Scientist: The target is a phosphoesterase from Clostridium, paired with a 63-residue minibinder.

Target sequence: MIIGVLSDTHKLKGYIKNACEYVKDCDLIIHLGDNVDDIEEIKQYYNGNIINVSGNCDYTENIPSERFEIVDGKKFFITHGHNYNVKSSLINLKYKAIEIGADVVLFGHTHVAEVIEEDGILFVNPGSVSMPRNGKNSIGIIEIINGNIEANIKTL

Starting binder: VRIYRRGNSYYLVFRDDSGRRRLVEFVRRRPPVLSIEAEGYSSEAIRDAFKYYDELREFMERQ

Co-folded model of the target and the binder:
Amino acid sequence: MIIGVLSDTHKLKGYIKNACEYVKDCDLIIHLGDNVDDIEEIKQYYNGNIINVSGNCDYTENIPSERFEIVDGKKFFITHGHNYNVKSSLINLKYKAIEIGADVVLFGHTHVAEVIEEDGILFVNPGSVSMPRNGKNSIGIIEIINGNIEANIKTL
Amino acid sequence: VRIYRRGNSYYLVFRDDSGRRRLVEFVRRRPPVLSIEAEGYSSEAIRDAFKYYDELREFMERQ
Repeated sequence: MIIGVLSDTHKLKGYIKNACEYVKDCDLIIHLGDNVDDIEEIKQYYNGNIINVSGNCDYTENIPSERFEIVDGKKFFITHGHNYNVKSSLINLKYKAIEIGADVVLFGHTHVAEVIEEDGILFVNPGSVSMPRNGKNSIGIIEIINGNIEANIKTL
Repeated sequence: VRIYRRGNSYYLVFRDDSGRRRLVEFVRRRPPVLSIEAEGYSSEAIRDAFKYYDELREFMERQ
């Protein structure tokens, strides 16, 4: 199973189009917010299933700020991250992930790509498709093969 | 835990640590994705839902 993870697309259609070239063959896309409206642009290039959450720049009644999903038998905690103060520290996010027993935590908001494994939990920030901070435009790719999880950051 | 199916949803009924009866819904999606309907849920409720996934998986395998 191959999952494309996009975040912080900020309505920039050219960057979204380019990112979609890297994820068009994924089994699933997860979009982490900023902005929810960008799902319609992603659908121009991607015909598969999309799961999304709202970010701090989103105003929506229908899209939750976080999701809890079982994906190919793995327990996903999915958030934009703004409600967990991730720009300052991952402590609050880590505490919740441990408490709920997540396998994988997806977060954005910082516009900085990172992959961290702590206490058997994989934390993945795909960075920003459109507006990276201190880095390159990026996405995340998560592979689940025979119960094994690998996460990689792909530079756009 | 008590498990039953209605359409694309699986319902898990159990008691939490405080003795309250809880109902958790897992919604089957594509690809093999189960979504927890978790609006307003505490971390303890999400933990219990994740914990009871093993029982849900076994229930689904018997179908």

What is the site like?

Colleague: The binder's fourth strand pairs with the target's backbone along Phe68 to Asp72, while its helix covers target Phe68, Ile70 and Ile100. All structures and binding outcomes here come from computation, not measurement.

Scientist: What do the binder mutations I36T and F50P do in round one?

Colleague: They are predicted to destabilize the complex severely, leaving no reliable placement for the binder. Both original residues touch target Phe68. Threonine is less hydrophobic and proline disrupts helices, so either could be responsible. The starting design remains the current lead.

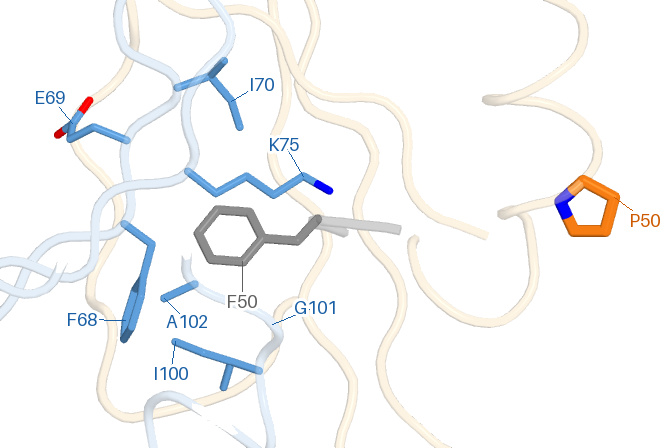
F50P overlaid on the earlier pose, old side chain gray and new orange, with target residues including Phe68 and Ile70 in blue. Only one of the repeated predictions is pictured each time, with dashes for its possible hydrogen bonds; the text goes by what most predictions agree on, which may be fewer bonds.

Scientist: And R47Y with Y53S, in the helix?

Colleague: This pair is predicted to weaken binding greatly. Tyr47 adds contact with target Gly101, but Ser53 only grazes the target where Tyr53 covered its Ile70 and Gly73. Losing that ring may expose hydrophobic surface.

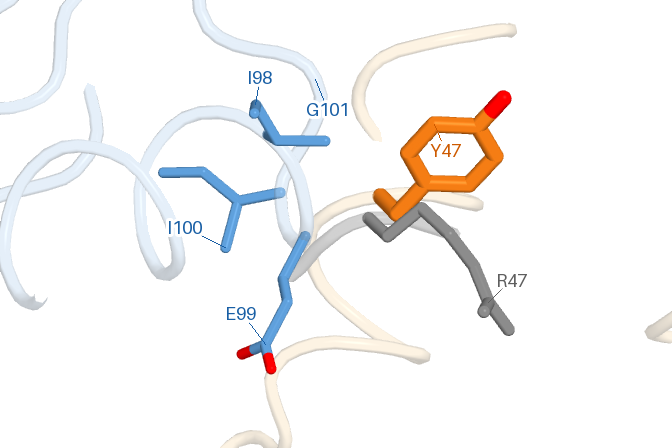
R47Y beside target Glu99, Ile100 and Gly101.

Scientist: What about P32D, in the loop before the fourth strand?

Colleague: It is predicted to improve binding, and becomes the current lead. Asp32 keeps the backbone hydrogen bond to target Asp72 and adds contact with target Met1, while binder Arg30 and Ser43 form new hydrogen bonds. These gains apparently outweigh a few lost contacts and the closeness of two negative charges.

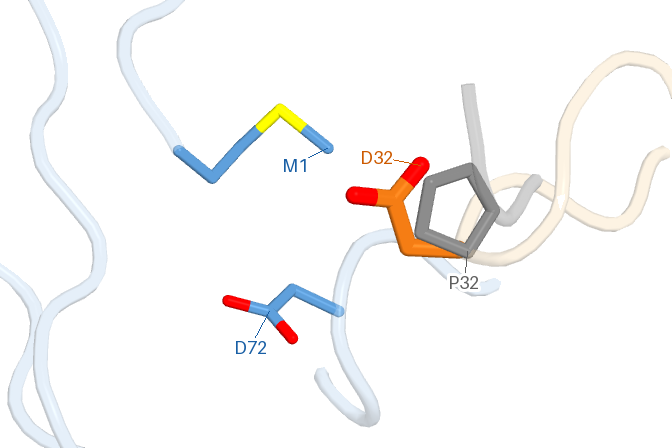
P32D with target Met1 and Asp72.

Scientist: How do D32F and S43Y fare?

Colleague: Together they are predicted to impair binding. Phe32 keeps the loop's contacts, while Tyr43 trades serine's hydrogen bonds to target Lys96 and Glu99 for others to Glu66 and Tyr84. The original pairing may suit this helix position better, though neither mutation is isolated.

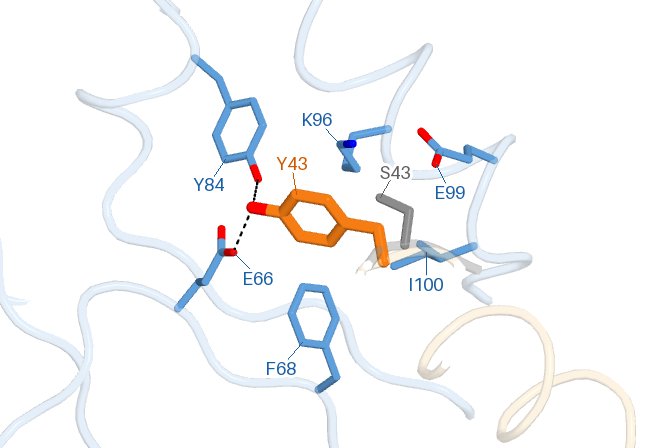
S43Y among target Glu66, Tyr84, Lys96 and Glu99.

Scientist: Suppose D32P comes with E55A?

Colleague: That is predicted to destabilize the complex substantially. Restoring proline removes the contact with target Met1 and hydrogen bonds from binder Arg30 and Ser43. Position 55 has no steady target contact, so any effect there is probably indirect.

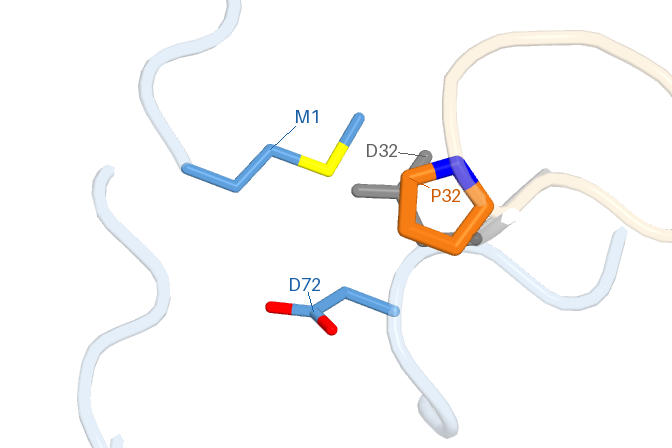
D32P near target Met1 and Asp72.

Scientist: What comes of R29K and E39R?

Colleague: Predicted binding hardly changes, so neither is kept. Lys29 forms a salt bridge with target Glu69, and Arg39, in a loop, reaches the target backbone at Glu61 and Asn62. The contacts don't explain why these additions bring nothing.

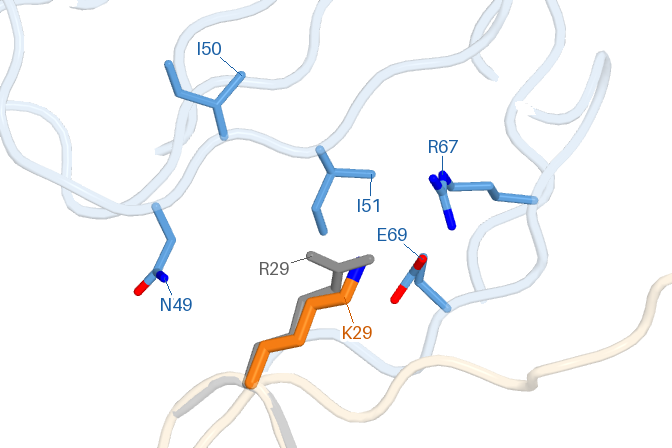
R29K with target Ile51, Arg67 and Glu69.

Scientist: And E37P with Y53W?

Colleague: They are predicted to impair binding sharply. Trp53 touches the same residues as tyrosine, but binder Ile46 and Phe50 lose target Ile100, and Phe50 also loses target Phe68. The larger ring or the stiffened loop may displace the helix.

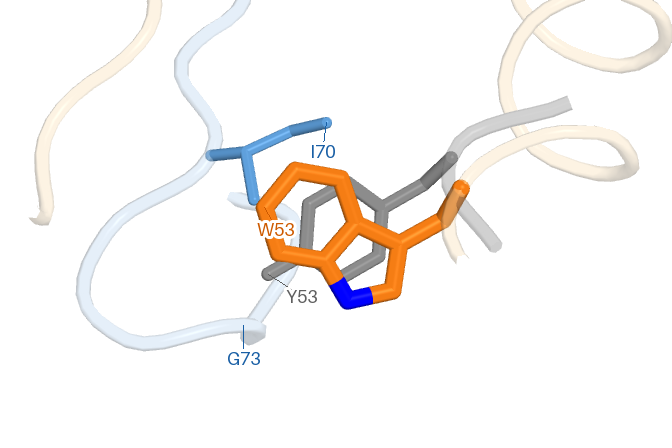
Y53W beside target Ile70 and Gly73.

Scientist: What happens with S35A and R47E?

Colleague: The combination is predicted to destabilize the complex badly, and no dependable pose emerges. Alanine cannot make Ser35's hydrogen bond to target Glu69, and Glu47 would put negative charge near target Glu99. Either could matter.

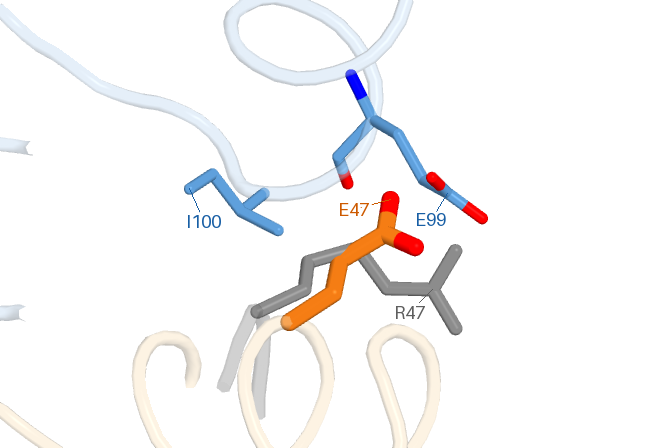
R47E with target Glu99 and Ile100.

Scientist: And I36L alone?

Colleague: It is predicted to weaken binding drastically, with the binder's position left uncertain. Ile36 meets target Phe68 through both backbone and side chain. Leucine favors strands less, which might matter in this sequence, but no contacts are available to confirm that.

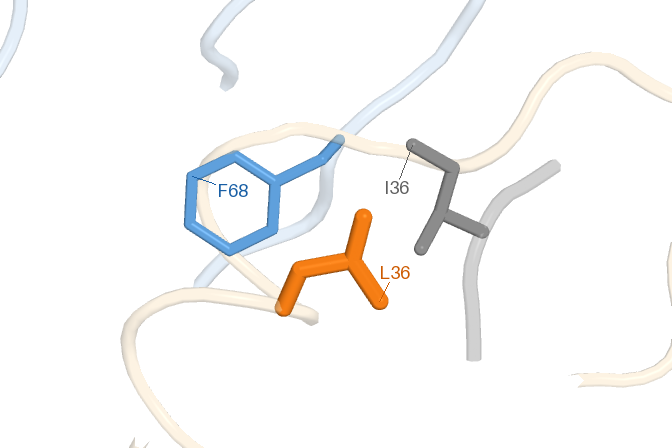
I36L overlaid on the earlier pose, beside target Phe68.

Scientist: What does the round with R30S and Y41L show?

Colleague: These mutations are predicted to strengthen binding, and both enter the current lead. Ser30 gives up arginine's hydrogen bond to the backbone of target Asp27 and just brushes target Asn49. Loop position 41 makes no steady contact before or after, so the gain is unexplained.

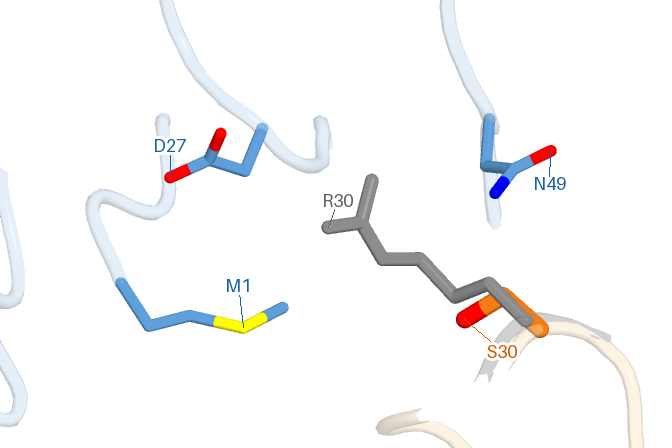
R30S near target Asp27 and Asn49.

Scientist: How about R47Y by itself?

Colleague: It is predicted to leave binding much the same, and Arg47 stays. Tyrosine extends the contact from target Ile100 to Glu99 and Gly101 without benefit. This points to Y53S as the likelier problem in round two, although the background differs.

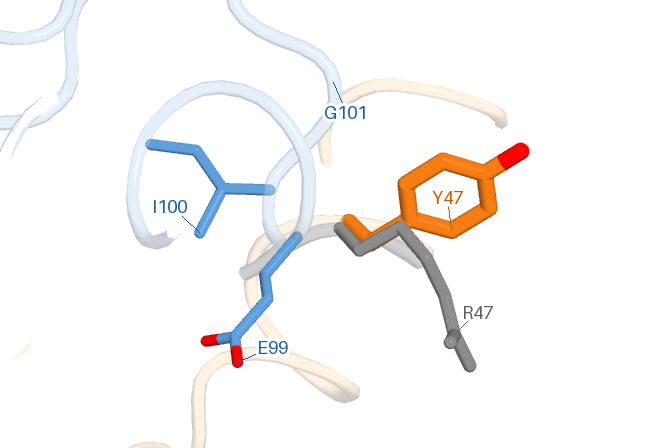
R47Y alongside target Glu99, Ile100 and Gly101.

Scientist: And V33I with I36L, both in the fourth strand?

Colleague: The pair is predicted to stabilize the complex, giving a new current lead. Where Val33 only skimmed the surface, the larger Ile33 rests against target Leu28 and Asn49. Leu36 keeps both interactions with target Phe68. Since I36L alone fared so poorly, its effect seems to depend on the surrounding sequence.

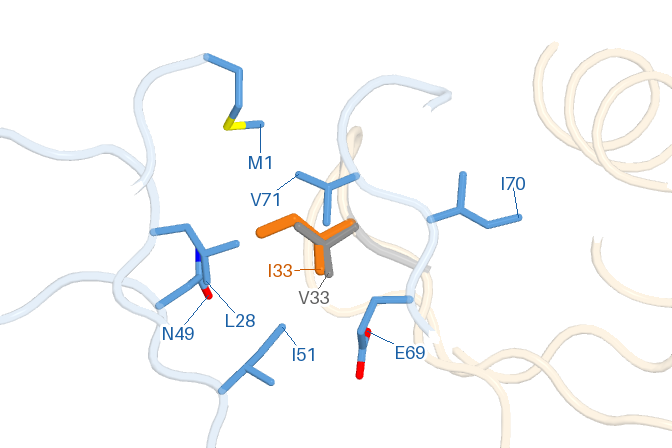
V33I among target Leu28, Asn49 and Val71.

Scientist: What do S35T and S43N do?

Colleague: They make little difference to predicted binding and are not carried forward. Thr35 still hydrogen-bonds to target Glu69, and Asn43 to target Lys96 and Glu99. Both add packing, but preserving the polar contacts may be what counts.

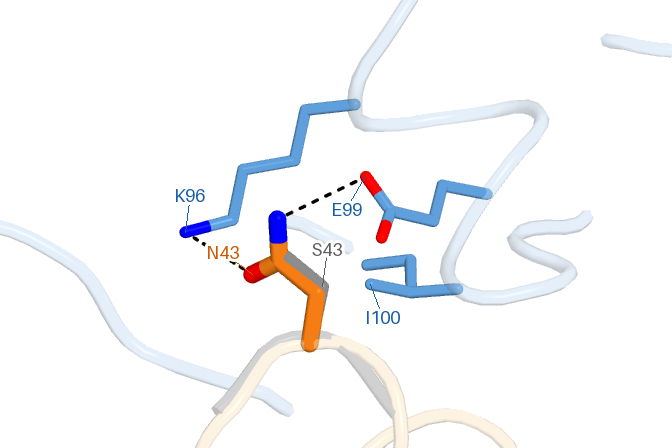
S43N with target Lys96, Glu99 and Ile100.

Scientist: And L36Y with Y53W?

Colleague: Those are predicted to weaken binding markedly. Tyr36 retains target Phe68, but Trp53 loses target Gly73, and binder Leu34 and Ala38 lose their packing. Extra bulk may disturb the fit, though the blame cannot be divided.

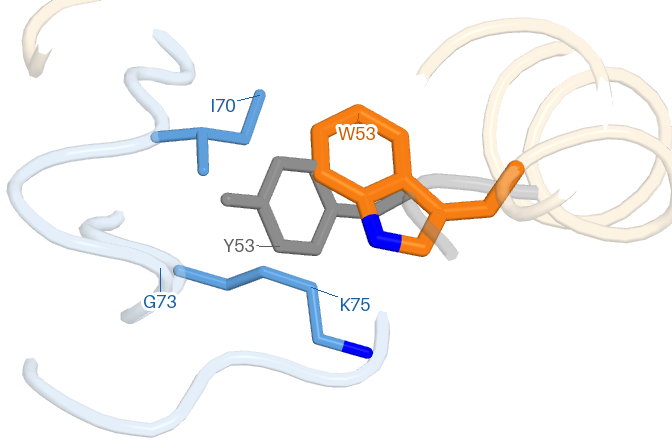
Y53W near target Ile70, Gly73 and Lys75.

Scientist: What about L36E?

Colleague: It is predicted to impair binding. Glu36 still pairs with and touches target Phe68, but binder Ala38 loses that ring and Asp32 loses target Met1. A carboxylate is probably a poor neighbor for this hydrophobic surface.

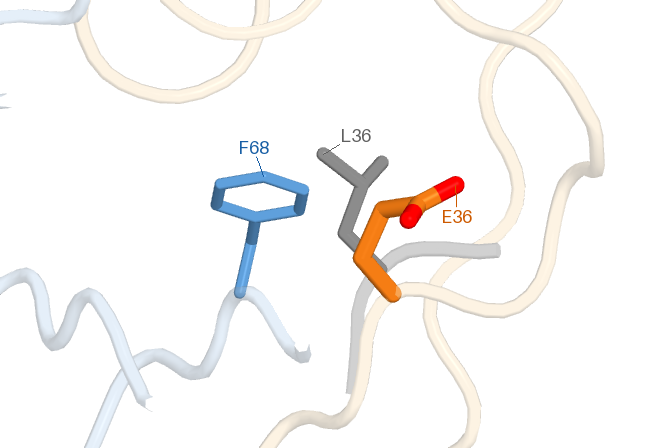
L36E beside target Phe68.

Scientist: How do F26I and I33N turn out?

Colleague: They are predicted to destabilize the complex. In the third strand, Ile26 lacks phenylalanine's contact with target Ile70. Asn33 exchanges packing against target Leu28 and Asn49 for a hydrogen bond to Glu69. Lost nonpolar contact at either position could account for it.

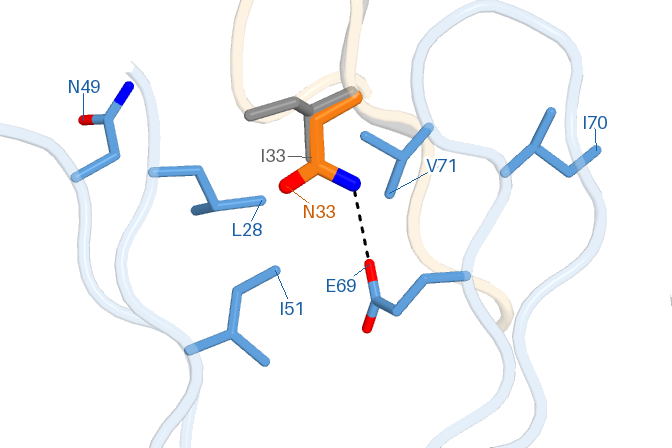
I33N among target Leu28, Asn49 and Glu69.

Scientist: And A38L, in the loop after the fourth strand?

Colleague: That mutation is predicted to impair binding heavily. Leu38 reaches target Glu66 and Arg67 as well as Phe68, but binder Leu34, Phe50 and Tyr53 lose target Ile70, Ile100 and Gly73, respectively. The larger side chain may act as a wedge.

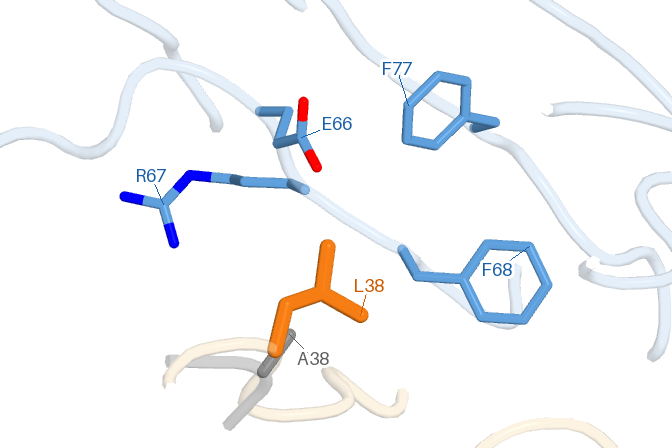
A38L with target Glu66, Arg67 and Phe68.

Scientist: What does D32N do?

Colleague: Predicted binding holds steady, so Asp32 stays. Asparagine keeps the contact with target Met1 and the backbone bond to target Asp72 while removing the charge, suggesting that repulsion there costs little.

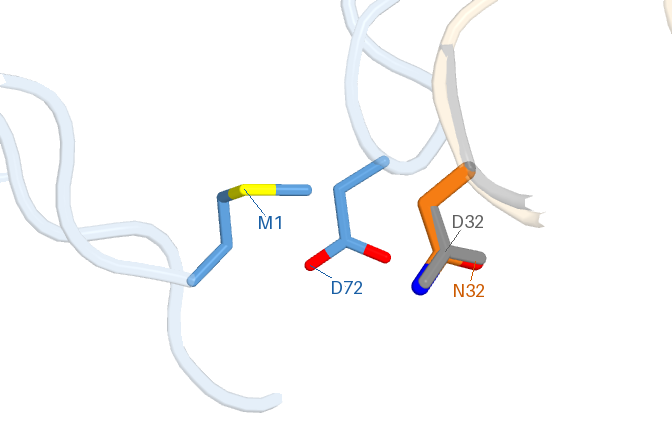
D32N beside target Met1 and Asp72.

Scientist: And R29Y with F50A?

Colleague: They are predicted to weaken binding greatly. Tyr29 removes a like charge near target Arg67, but Ala50 touches only target Phe68, where phenylalanine also spanned Ile70, Lys75 and Ile100. That gap is the likelier cause, though it is not isolated.

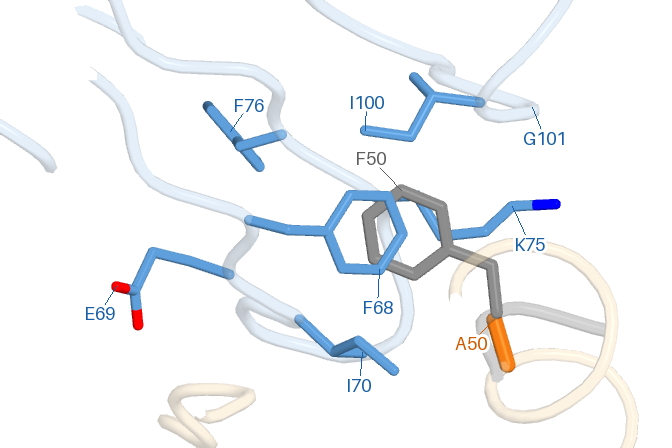
F50A among target Phe68, Ile70, Lys75 and Ile100.

Scientist: Which design comes out best overall?

Colleague: The one carrying R30S, P32D, V33I, I36L and Y41L. Together they are predicted to strengthen binding greatly over the start, with a confidently modelled interface.

Its sequence: VRIYRRGNSYYLVFRDDSGRRRLVEFVRRSPDILSLEAEGLSSEAIRDAFKYYDELREFMERQ

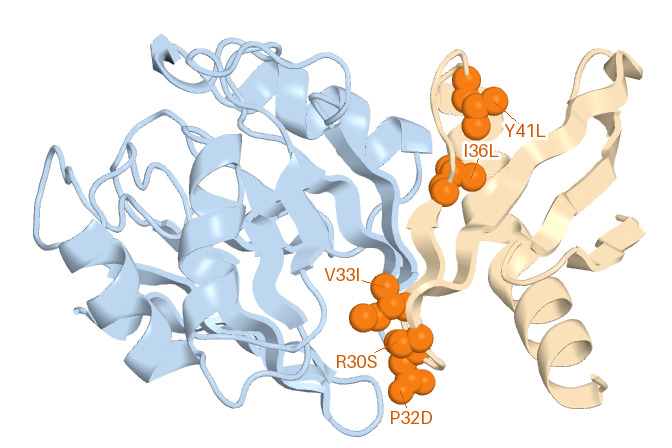
The final complex, target pale blue and binder pale orange, with side chains that differ from the start as orange spheres.

Scientist: So what does this target want from a binder?

Colleague: The predictions favor backbone pairing from binder positions 32, 34 and 36 to target Asp72, Ile70 and Phe68, with hydrophobic cover alongside. Binder Phe26, Leu34, Ile46, Phe50 and Tyr53 supply that cover over target Phe68, Ile70 and Ile100.

On the binder, they favor aspartate or asparagine at 32, isoleucine at 33 together with leucine at 36, and a small residue at 38. Small polar side chains suit 35 and 43, facing target Glu69, Lys96 and Glu99.

They argue against glutamate at 36 and bulk at 38 and, from paired mutations only, against losing the ring at 50 or putting serine or tryptophan at 53. Extra contacts at the rim often bring no predicted gain, so preserving the central packing comes first.